Side chains at the interface of a minibinder and a helix-turn-helix protein

Target, a helix-turn-helix DNA binding domain protein: MTDLPAITKPQAEALASLLHELRPEWGIPALMTLIGKNRAHPARFPQLAQAAVAAAIRTNPDGSHTARTPAVIYQPGRHWDQPVMEAGAVVPPGPPCEDHPTEAAHNCRACWGDVRAGIRPHDHIGKHHEPQEQAS

Starting binder, 84 residues: DFFEFLLKRIIDDEEFYENLARLMFTVINKMRKRGSSNEKIFKLLKRFLSSMMDEKVREFMEREFEKISPKEFIREIEEYVKRR

Predicted structure:
């Protein structure tokens, strides 16, 4: 269990640097310590990076960040299940499928699923889109 | 396509490379809003991507990264995300 193929030190350093650029108040040494303490977490690095960025940038409607400290990254939450949204979205509690995908509204998983399947273009995530059932 | 080739070398999981592209696009936008130069953004993302490559791929891609400007690299990501 504790010997799972954890992320490498270069990967941890790259992620910590990236997160620090997104959240300057999160220090790189603290981020490296956090990542090291959680090396047994089953996520592979790409999944971890996605979740970490999502947690780092998510904001409340007033523009403040939902996560005060980086420890939130390794807790359960929507940041593990929802793709990173780029549209500068304030994440409202409502159904945001036609506005901002960082809300990661209950529908955002469907948008990303459609993108993976090639049914929806990226620039329609968080916008009006008429998802078509997959024509095979 | 340079960016698609790069993603396939890093990720053997197709469902993730779309998310990786979107992650990088988000980082680009956030860093630009904070006034970061394209060169700084490129260096950060290049280091991030290189951390996921094995040594053979990393050595090859380092040469490929020298052939593309920071502006072109960022534009490739933006176009890929917009197309998808």
């Amino acid at each position: 269990m504790t010997d799972l193929p954890a992320i490498t030190k270069p990967q941890a350093e790259a992620l910590a640097s990236l997160l620090h650029e997104l959240r300057p108040e999160w220090g790189i040494p603290a981020l490296m310590t956090l990542i090291g303490k959680n090396r047994a977490h089953p996520a592979r690095f790409p999944q971890l990076a996605q979740a970490a960025v999502a947690a780092a940038i998510r904001t409340n409607p007033d523009g403040s960040h939902t996560a005060r400290t980086p420890a939130v990254i390794y807790q359960p939450g929507r940041h593990w299940d929802q793709p990173v949204m780029e549209a500068g979205a304030v994440v409202p509690p409502g159904p945001p499928c036609e506005d901002h995908p960082t809300e990661a509204a209950h529908n955002c998983r469907a948008c990303w699923g459609d993108v993976r399947a090639g049914i929806r273009p990226h620039d329609h995530i968080g916008k009006h889109h008429e998802p078509q059932e997959q024509a095979s | 396509d340079f960016f698609e080739f790069l993603l396939k070398r890093i990720i053997d999981d197709e469902e993730f490379y779309e998310n990786l592209a979107r992650l990088m696009f988000t980082v680009i936008n956030k860093m630009r809003k904070r006034g970061s130069s394209n060169e700084k953004i490129f260096k950060l993302l290049k280091r991030f991507l290189s951390s996921m490559m094995d040594e053979k791929v990393r050595e090859f891609m380092e040469r490929e990264f020298e052939k593309i400007s920071p502006k072109e690299f960022i534009r490739e990501i933006e176009e890929y995300v917009k197309r998808r």

The binder lays its second and third helices across a largely nonpolar patch of the target, including Leu18, Phe45, Pro46, Ala49, Val53 and Ile57, bordered by the polar Gln11, Ser17 and Glu21. Every structure and outcome here is computed by a predictive model, and none is measured. Each variant changes the binder and is compared with the baseline, the best design so far.

Q: What happens when lysine 30 goes to isoleucine and lysine 33 to alanine?

A: The variant is a better predicted binder and becomes the baseline. Lys30 lay against target Ile57; Ile30 keeps that contact and adds target Leu22. A branched hydrocarbon plausibly suits these greasy neighbors more than a charged chain does. Position 33 has no steady contact either way, but the pose shifts and binder Asn29 loses its hydrogen bond to target Glu86, so the credit stays with the pair.

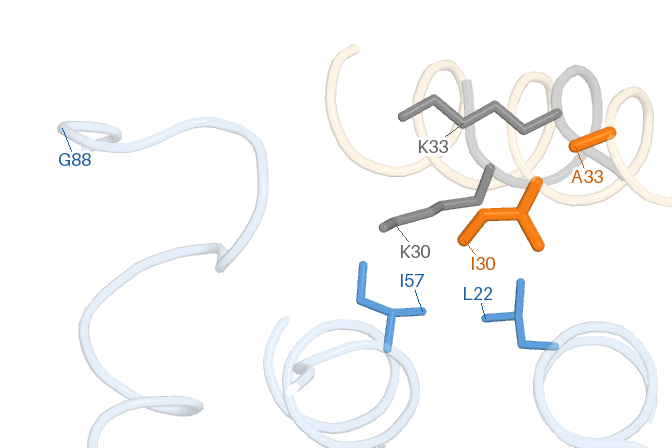
Lysine 30 to isoleucine and lysine 33 to alanine near target Leu22 and Ile57, with old side chains gray, new ones orange and target residues blue. Each close-up shows one of several predicted models, with close polar atoms joined by dashes; the description keeps to bonds found in a majority of the models.

Q: What about arginine 47 to lysine with tyrosine 80 to phenylalanine?

A: Predicted binding is about the same, and the baseline stays. On the third helix, Lys47 keeps arginine's positive charge, its contact with target Glu13 and its hydrogen bond to Ser17, and adds Ala14. Position 80 makes no steady target contact in either form.

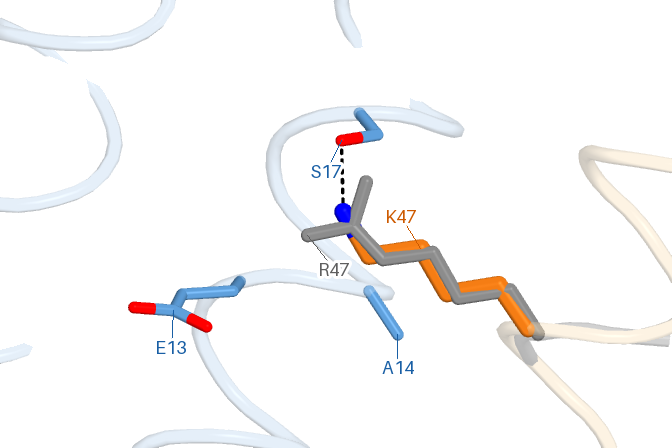
Arginine 47 to lysine beside target Glu13, Ala14 and Ser17.

Q: Suppose leucine 44 goes to valine and methionine 52 to glutamine?

A: This is a poorer predicted binder, and it is set aside. The shorter Val44 still meets target Leu18 and Glu21 but no longer Ser17, and binder Arg47 loses its hydrogen bond to that serine. Gln52 stays against target Phase-neutral aromatic surface at Phe45, where a polar amide may fit less well than methionine. Either change could be responsible.

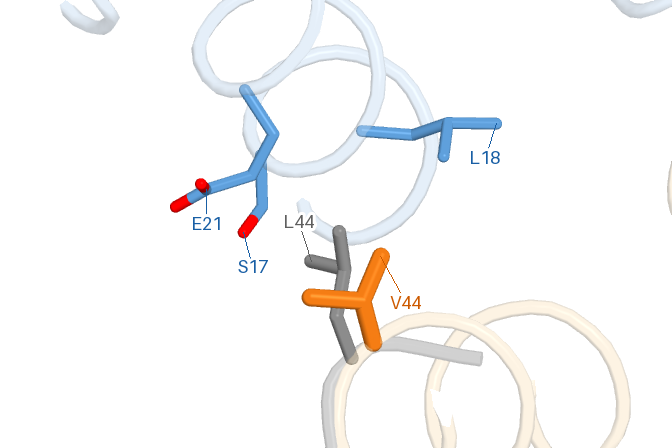
Leucine 44 to valine beside target Ser17, Leu18 and Glu21.

Q: How does asparagine 29 to serine fare with serine 36 to arginine?

A: The prediction hardly moves, so neither is kept. Both positions lacked steady contacts. Now Ser29 grazes target His106, and Arg36 reaches from a loop to form a salt bridge with target Glu21. Binder Lys40 already pairs with that glutamate in the baseline, so another positive charge may add little.

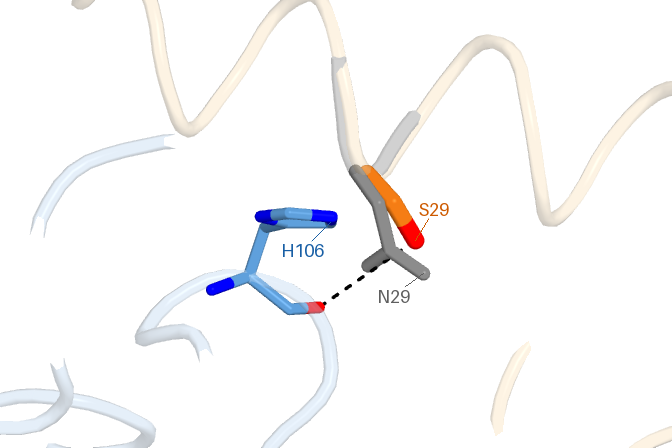
Asparagine 29 to serine near target His106, with the old binder overlaid on the new pose.

Q: And asparagine 29 to serine with arginine 47 to lysine?

A: Predicted binding is level with the baseline, which stands. The pose shifts, and Ser29 has no steady partner. Lys47 trades target Glu13 for Ala14 while holding the hydrogen bond to Ser17, apparently an even exchange.

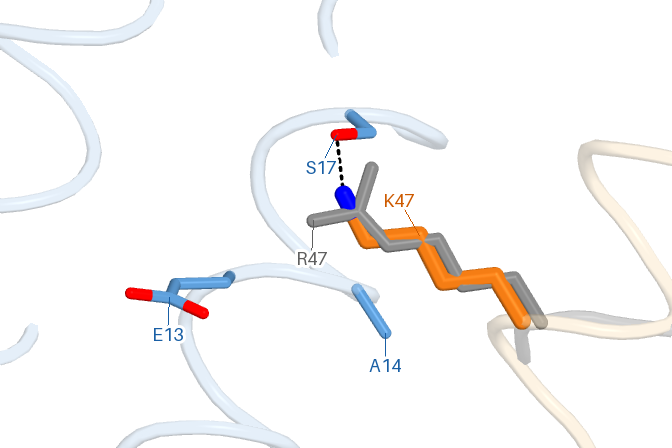
Arginine 47 to lysine near target Glu13, Ala14 and Ser17.

Q: What follows from arginine 22 to glutamate and threonine 26 to glutamine?

A: A poorer predicted binder results, and both changes are dropped. On the second helix, Glu22 brushes target Met85, where arginine had no steady contact. Thr26 lightly touched target Ile57 and Met85, while Gln26 brushes only Ile57. The pose shifts, but such faint contacts do not explain the loss.

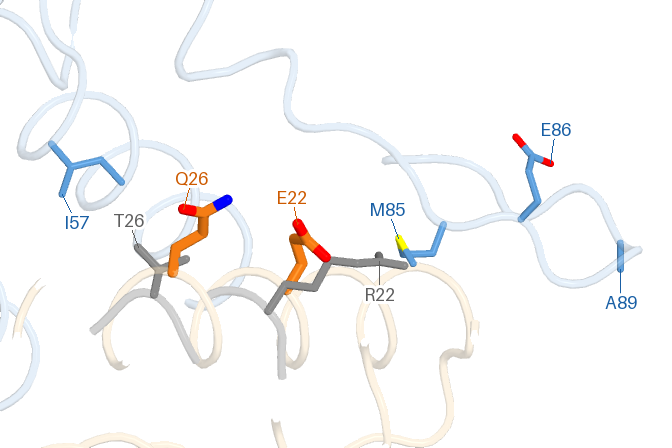
Threonine 26 to glutamine and arginine 22 to glutamate near target Ile57, Met85 and Glu86.

Q: What if glutamate 15 goes to glutamine and arginine 47 to lysine?

A: The variant is neither a better nor a poorer predicted binder, and is not adopted. Position 15 has no steady contact, charged or neutral. Lys47 lies against target Glu13 and Ala14 and bonds to Ser17. Either long, positive side chain seems to serve here.

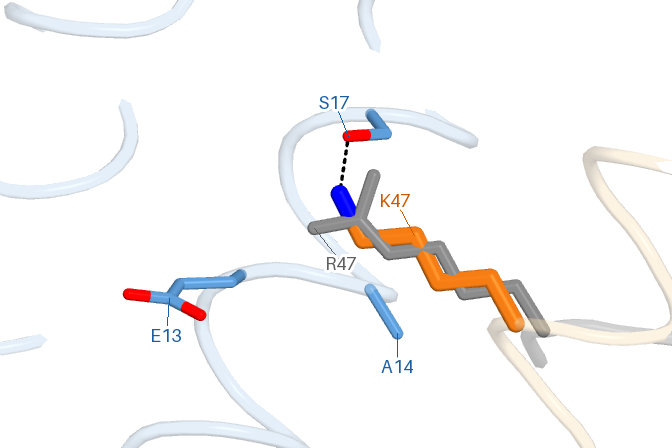
Arginine 47 to lysine with target Glu13, Ala14 and Ser17.

Q: Where do leucine 23 to serine and methionine 52 to asparagine lead?

A: They give a far poorer predicted binder and are discarded. Leu23 nestled among target Ala49, Gln50 and Val53; the small, polar Ser23 only skims Gln50, probably leaving nonpolar surface uncovered. Asn52 retains target Phe45 and gains a hydrogen bond to Gln11, but in the shifted pose binder Ser51 loses its backbone hydrogen bond to that same glutamine.

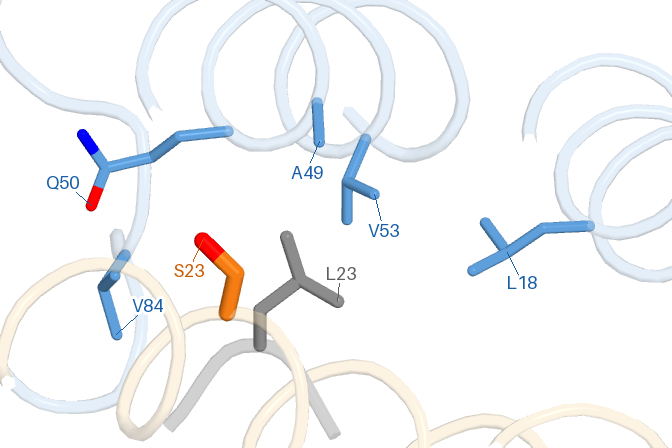
Leucine 23 to serine among target Ala49, Gln50 and Val53.

Q: What of arginine 34 to leucine and arginine 47 to isoleucine?

A: The baseline stays, because this is a much poorer predicted binder. Arg34 donated a hydrogen bond to the backbone of target Glu21 and rested on Pro24; Leu34 just grazes Glu21 and Leu22. Ile47 gives up target Glu13 and the bond to Ser17 for a faint touch on Ala14. Neither hydrocarbon can donate a hydrogen bond, which likely matters at these polar edges.

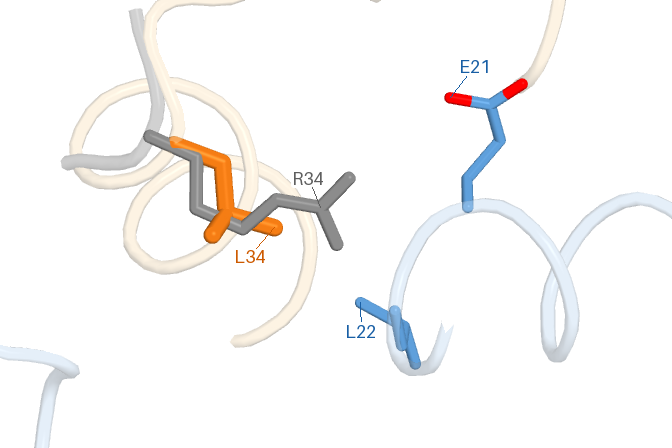
Arginine 34 to leucine near target Glu21 and Leu22, with the old binder overlaid on the new pose.

Q: How about phenylalanine 16 to tyrosine with methionine 31 to histidine?

A: Here we get a far poorer predicted binder, so neither change survives. Tyr16 extends phenylalanine's contact with target Pro46 to Arg44 and Gln47, and His31 meets target Glu21 as methionine did. But the pose shifts, and binder Val27, Leu44 and Arg47 lose target Leu22, Ser17 and Glu13, respectively. The local gains may come at the expense of the overall fit.

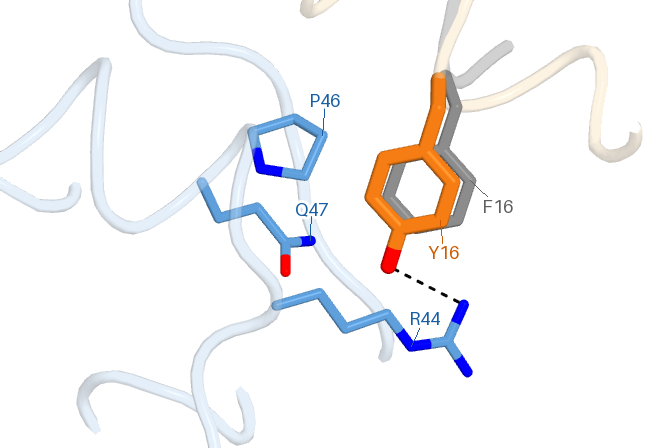
Phenylalanine 16 to tyrosine by target Arg44, Pro46 and Gln47, with the old binder overlaid on the new pose.

Q: What comes of aspartate 13 to glutamate and phenylalanine 48 to tyrosine?

A: The pair makes a poorer predicted binder and is left behind. Glu13, in a binder loop, gains only a glancing contact with target Arg44. Tyr48 keeps phenylalanine's target partners, Leu18, Phe45 and Ala49, but brings a hydroxyl into that nonpolar cluster. This may be why the pose shifts and binder Ser51 loses its backbone bond to target Gln11.

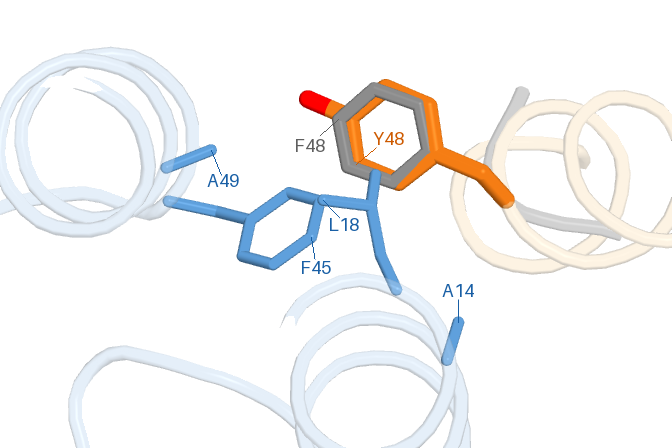
Phenylalanine 48 to tyrosine among target Leu18, Phe45 and Ala49.

Q: Suppose phenylalanine 16 goes to histidine and methionine 52 to tryptophan?

A: The variant is a poorer predicted binder, and the baseline holds. His16 leaves target Pro46 and only brushes Gln50, while Trp52 spreads from target Phe45 onto Pro46. Every replacement of Met52 so far, polar or bulky, has come with a loss, though always alongside another change.

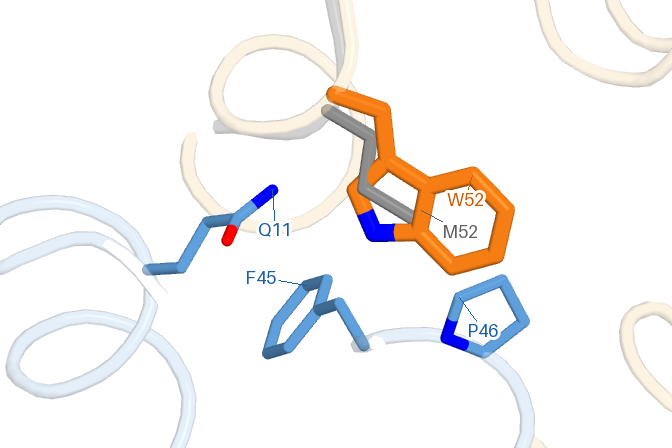
Methionine 52 to tryptophan near target Gln11, Phe45 and Pro46.

Q: What do aspartate 13 to serine and isoleucine 30 to valine do?

A: They leave predicted binding essentially unchanged and are not carried forward. Position 13 has no steady contact before or after. Val30, one carbon shorter, keeps target Leu22 but lets go of Ile57, suggesting that a smaller nonpolar side chain suffices.

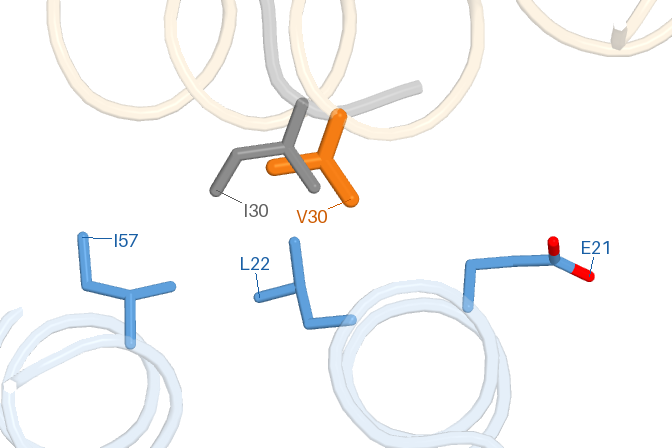
Isoleucine 30 to valine near target Leu22 and Ile57.

Q: And arginine 34 to glutamate with lysine 40 to arginine?

A: A poorer predicted binder emerges, and the baseline remains. The binder takes a different pose. Glu34 loses arginine's backbone bond to target Glu21 and its contact with Pro24, merely grazing Ile57. Arg40, though still positive, loses lysine's salt bridge to Glu21. Putting a negative charge near that target glutamate plausibly unsettles both links.

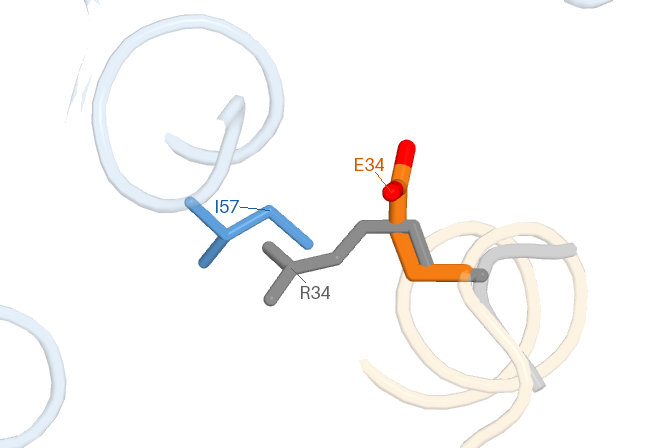
Arginine 34 to glutamate near target Ile57, with the old binder overlaid on the new pose.

Q: What happens with phenylalanine 16 to threonine and leucine 44 to valine?

A: This is a better predicted binder, and both changes enter the baseline. Thr16 keeps the contact with target Pro46 using a much smaller side chain. Val44 again holds target Leu18 and Glu21 and releases Ser17, while binder Arg47 loses its bond to that serine. The contacts do not explain the gain. Since Val44 appears in both a loss and a gain, its companion changes probably matter, which casts more suspicion on the earlier Gln52.

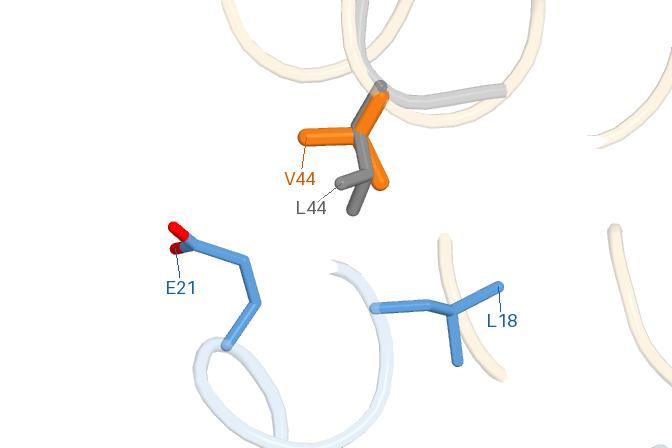
Leucine 44 to valine beside target Leu18 and Glu21, with the old binder overlaid on the new pose.

Q: What about leucine 45 to alanine and serine 51 to alanine?

A: Against the new baseline, this is a poorer predicted binder, and it is dropped. Ala45 loses leucine's slight touch on target Leu18. Ala51 keeps the contact and backbone hydrogen bond with target Gln11, and adds Phe45. So little is lost at the interface that the cause may lie in packing within the binder.

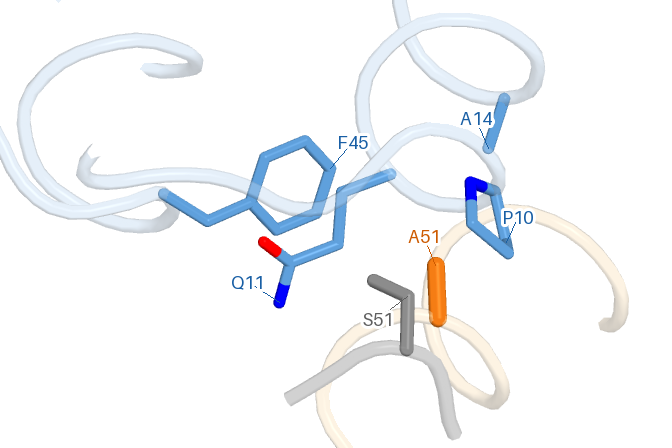
Serine 51 to alanine near target Pro10, Gln11 and Phe45.

Q: How does isoleucine 11 to phenylalanine fare with isoleucine 30 to tyrosine?

A: It is a poorer predicted binder, and neither change is kept. Phe11 loses a light contact with target Pro46. Tyr30 retains target Leu22 and Ile57 and adds hydrogen bonds to His65 and the Leu22 backbone. However, the pose shifts, binder Arg34 loses its own bond to that backbone, and binder Arg47 loses a salt bridge with target Glu13. The larger ring may displace more than it contributes.

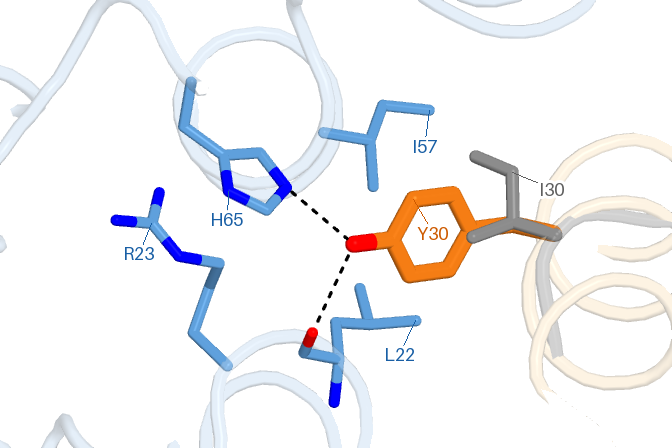
Isoleucine 30 to tyrosine among target Leu22, Ile57 and His65, with the old binder overlaid on the new pose.

The best design carries lysine 30 to isoleucine, lysine 33 to alanine, phenylalanine 16 to threonine and leucine 44 to valine. It is a better predicted binder than the start, with a confidently modelled interface.

Its sequence: DFFEFLLKRIIDDEETYENLARLMFTVINIMRARGSSNEKIFKVLKRFLSSMMDEKVREFMEREFEKISPKEFIREIEEYVKRR

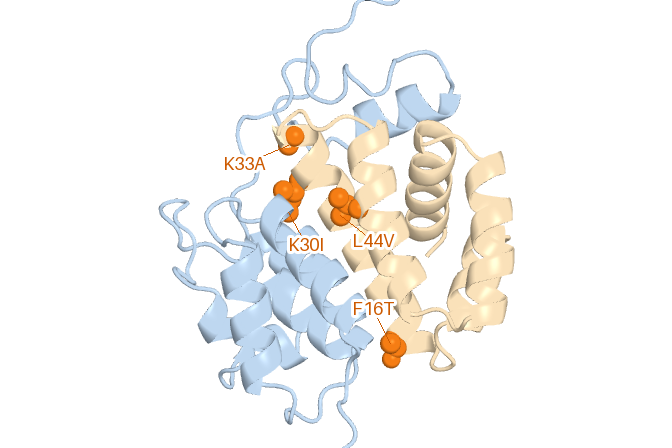
The final complex, with the target pale blue, the binder pale orange and side chains that differ from the start as orange spheres.

What does this target want? Because changes came in pairs, the preferences are inferences. The predictions favor a nonpolar center: binder Leu23 on target Ala49 and Val53, Phe48 among target Leu18, Phe45 and Ala49, Met52 on target Phe45, and isoleucine or valine at binder position 30 by target Leu22. Compact Thr16 and Val44 work together, against target Pro46 and Leu18 respectively.

At the edges, the predictions favor positive side chains: binder Arg34 for the target backbone at Glu21 and Leu22, Lys40 for the Glu21 side chain, and arginine or lysine at 47 near target Glu13. Binder Ser51 holds target Gln11 through a backbone hydrogen bond. They disfavor polar replacements at binder positions 23, 48 and 52, large rings at 30 and 52, and removing the positive charges at the edges. A new hydrogen bond or salt bridge is no guarantee of better predicted binding, especially when it costs an existing one.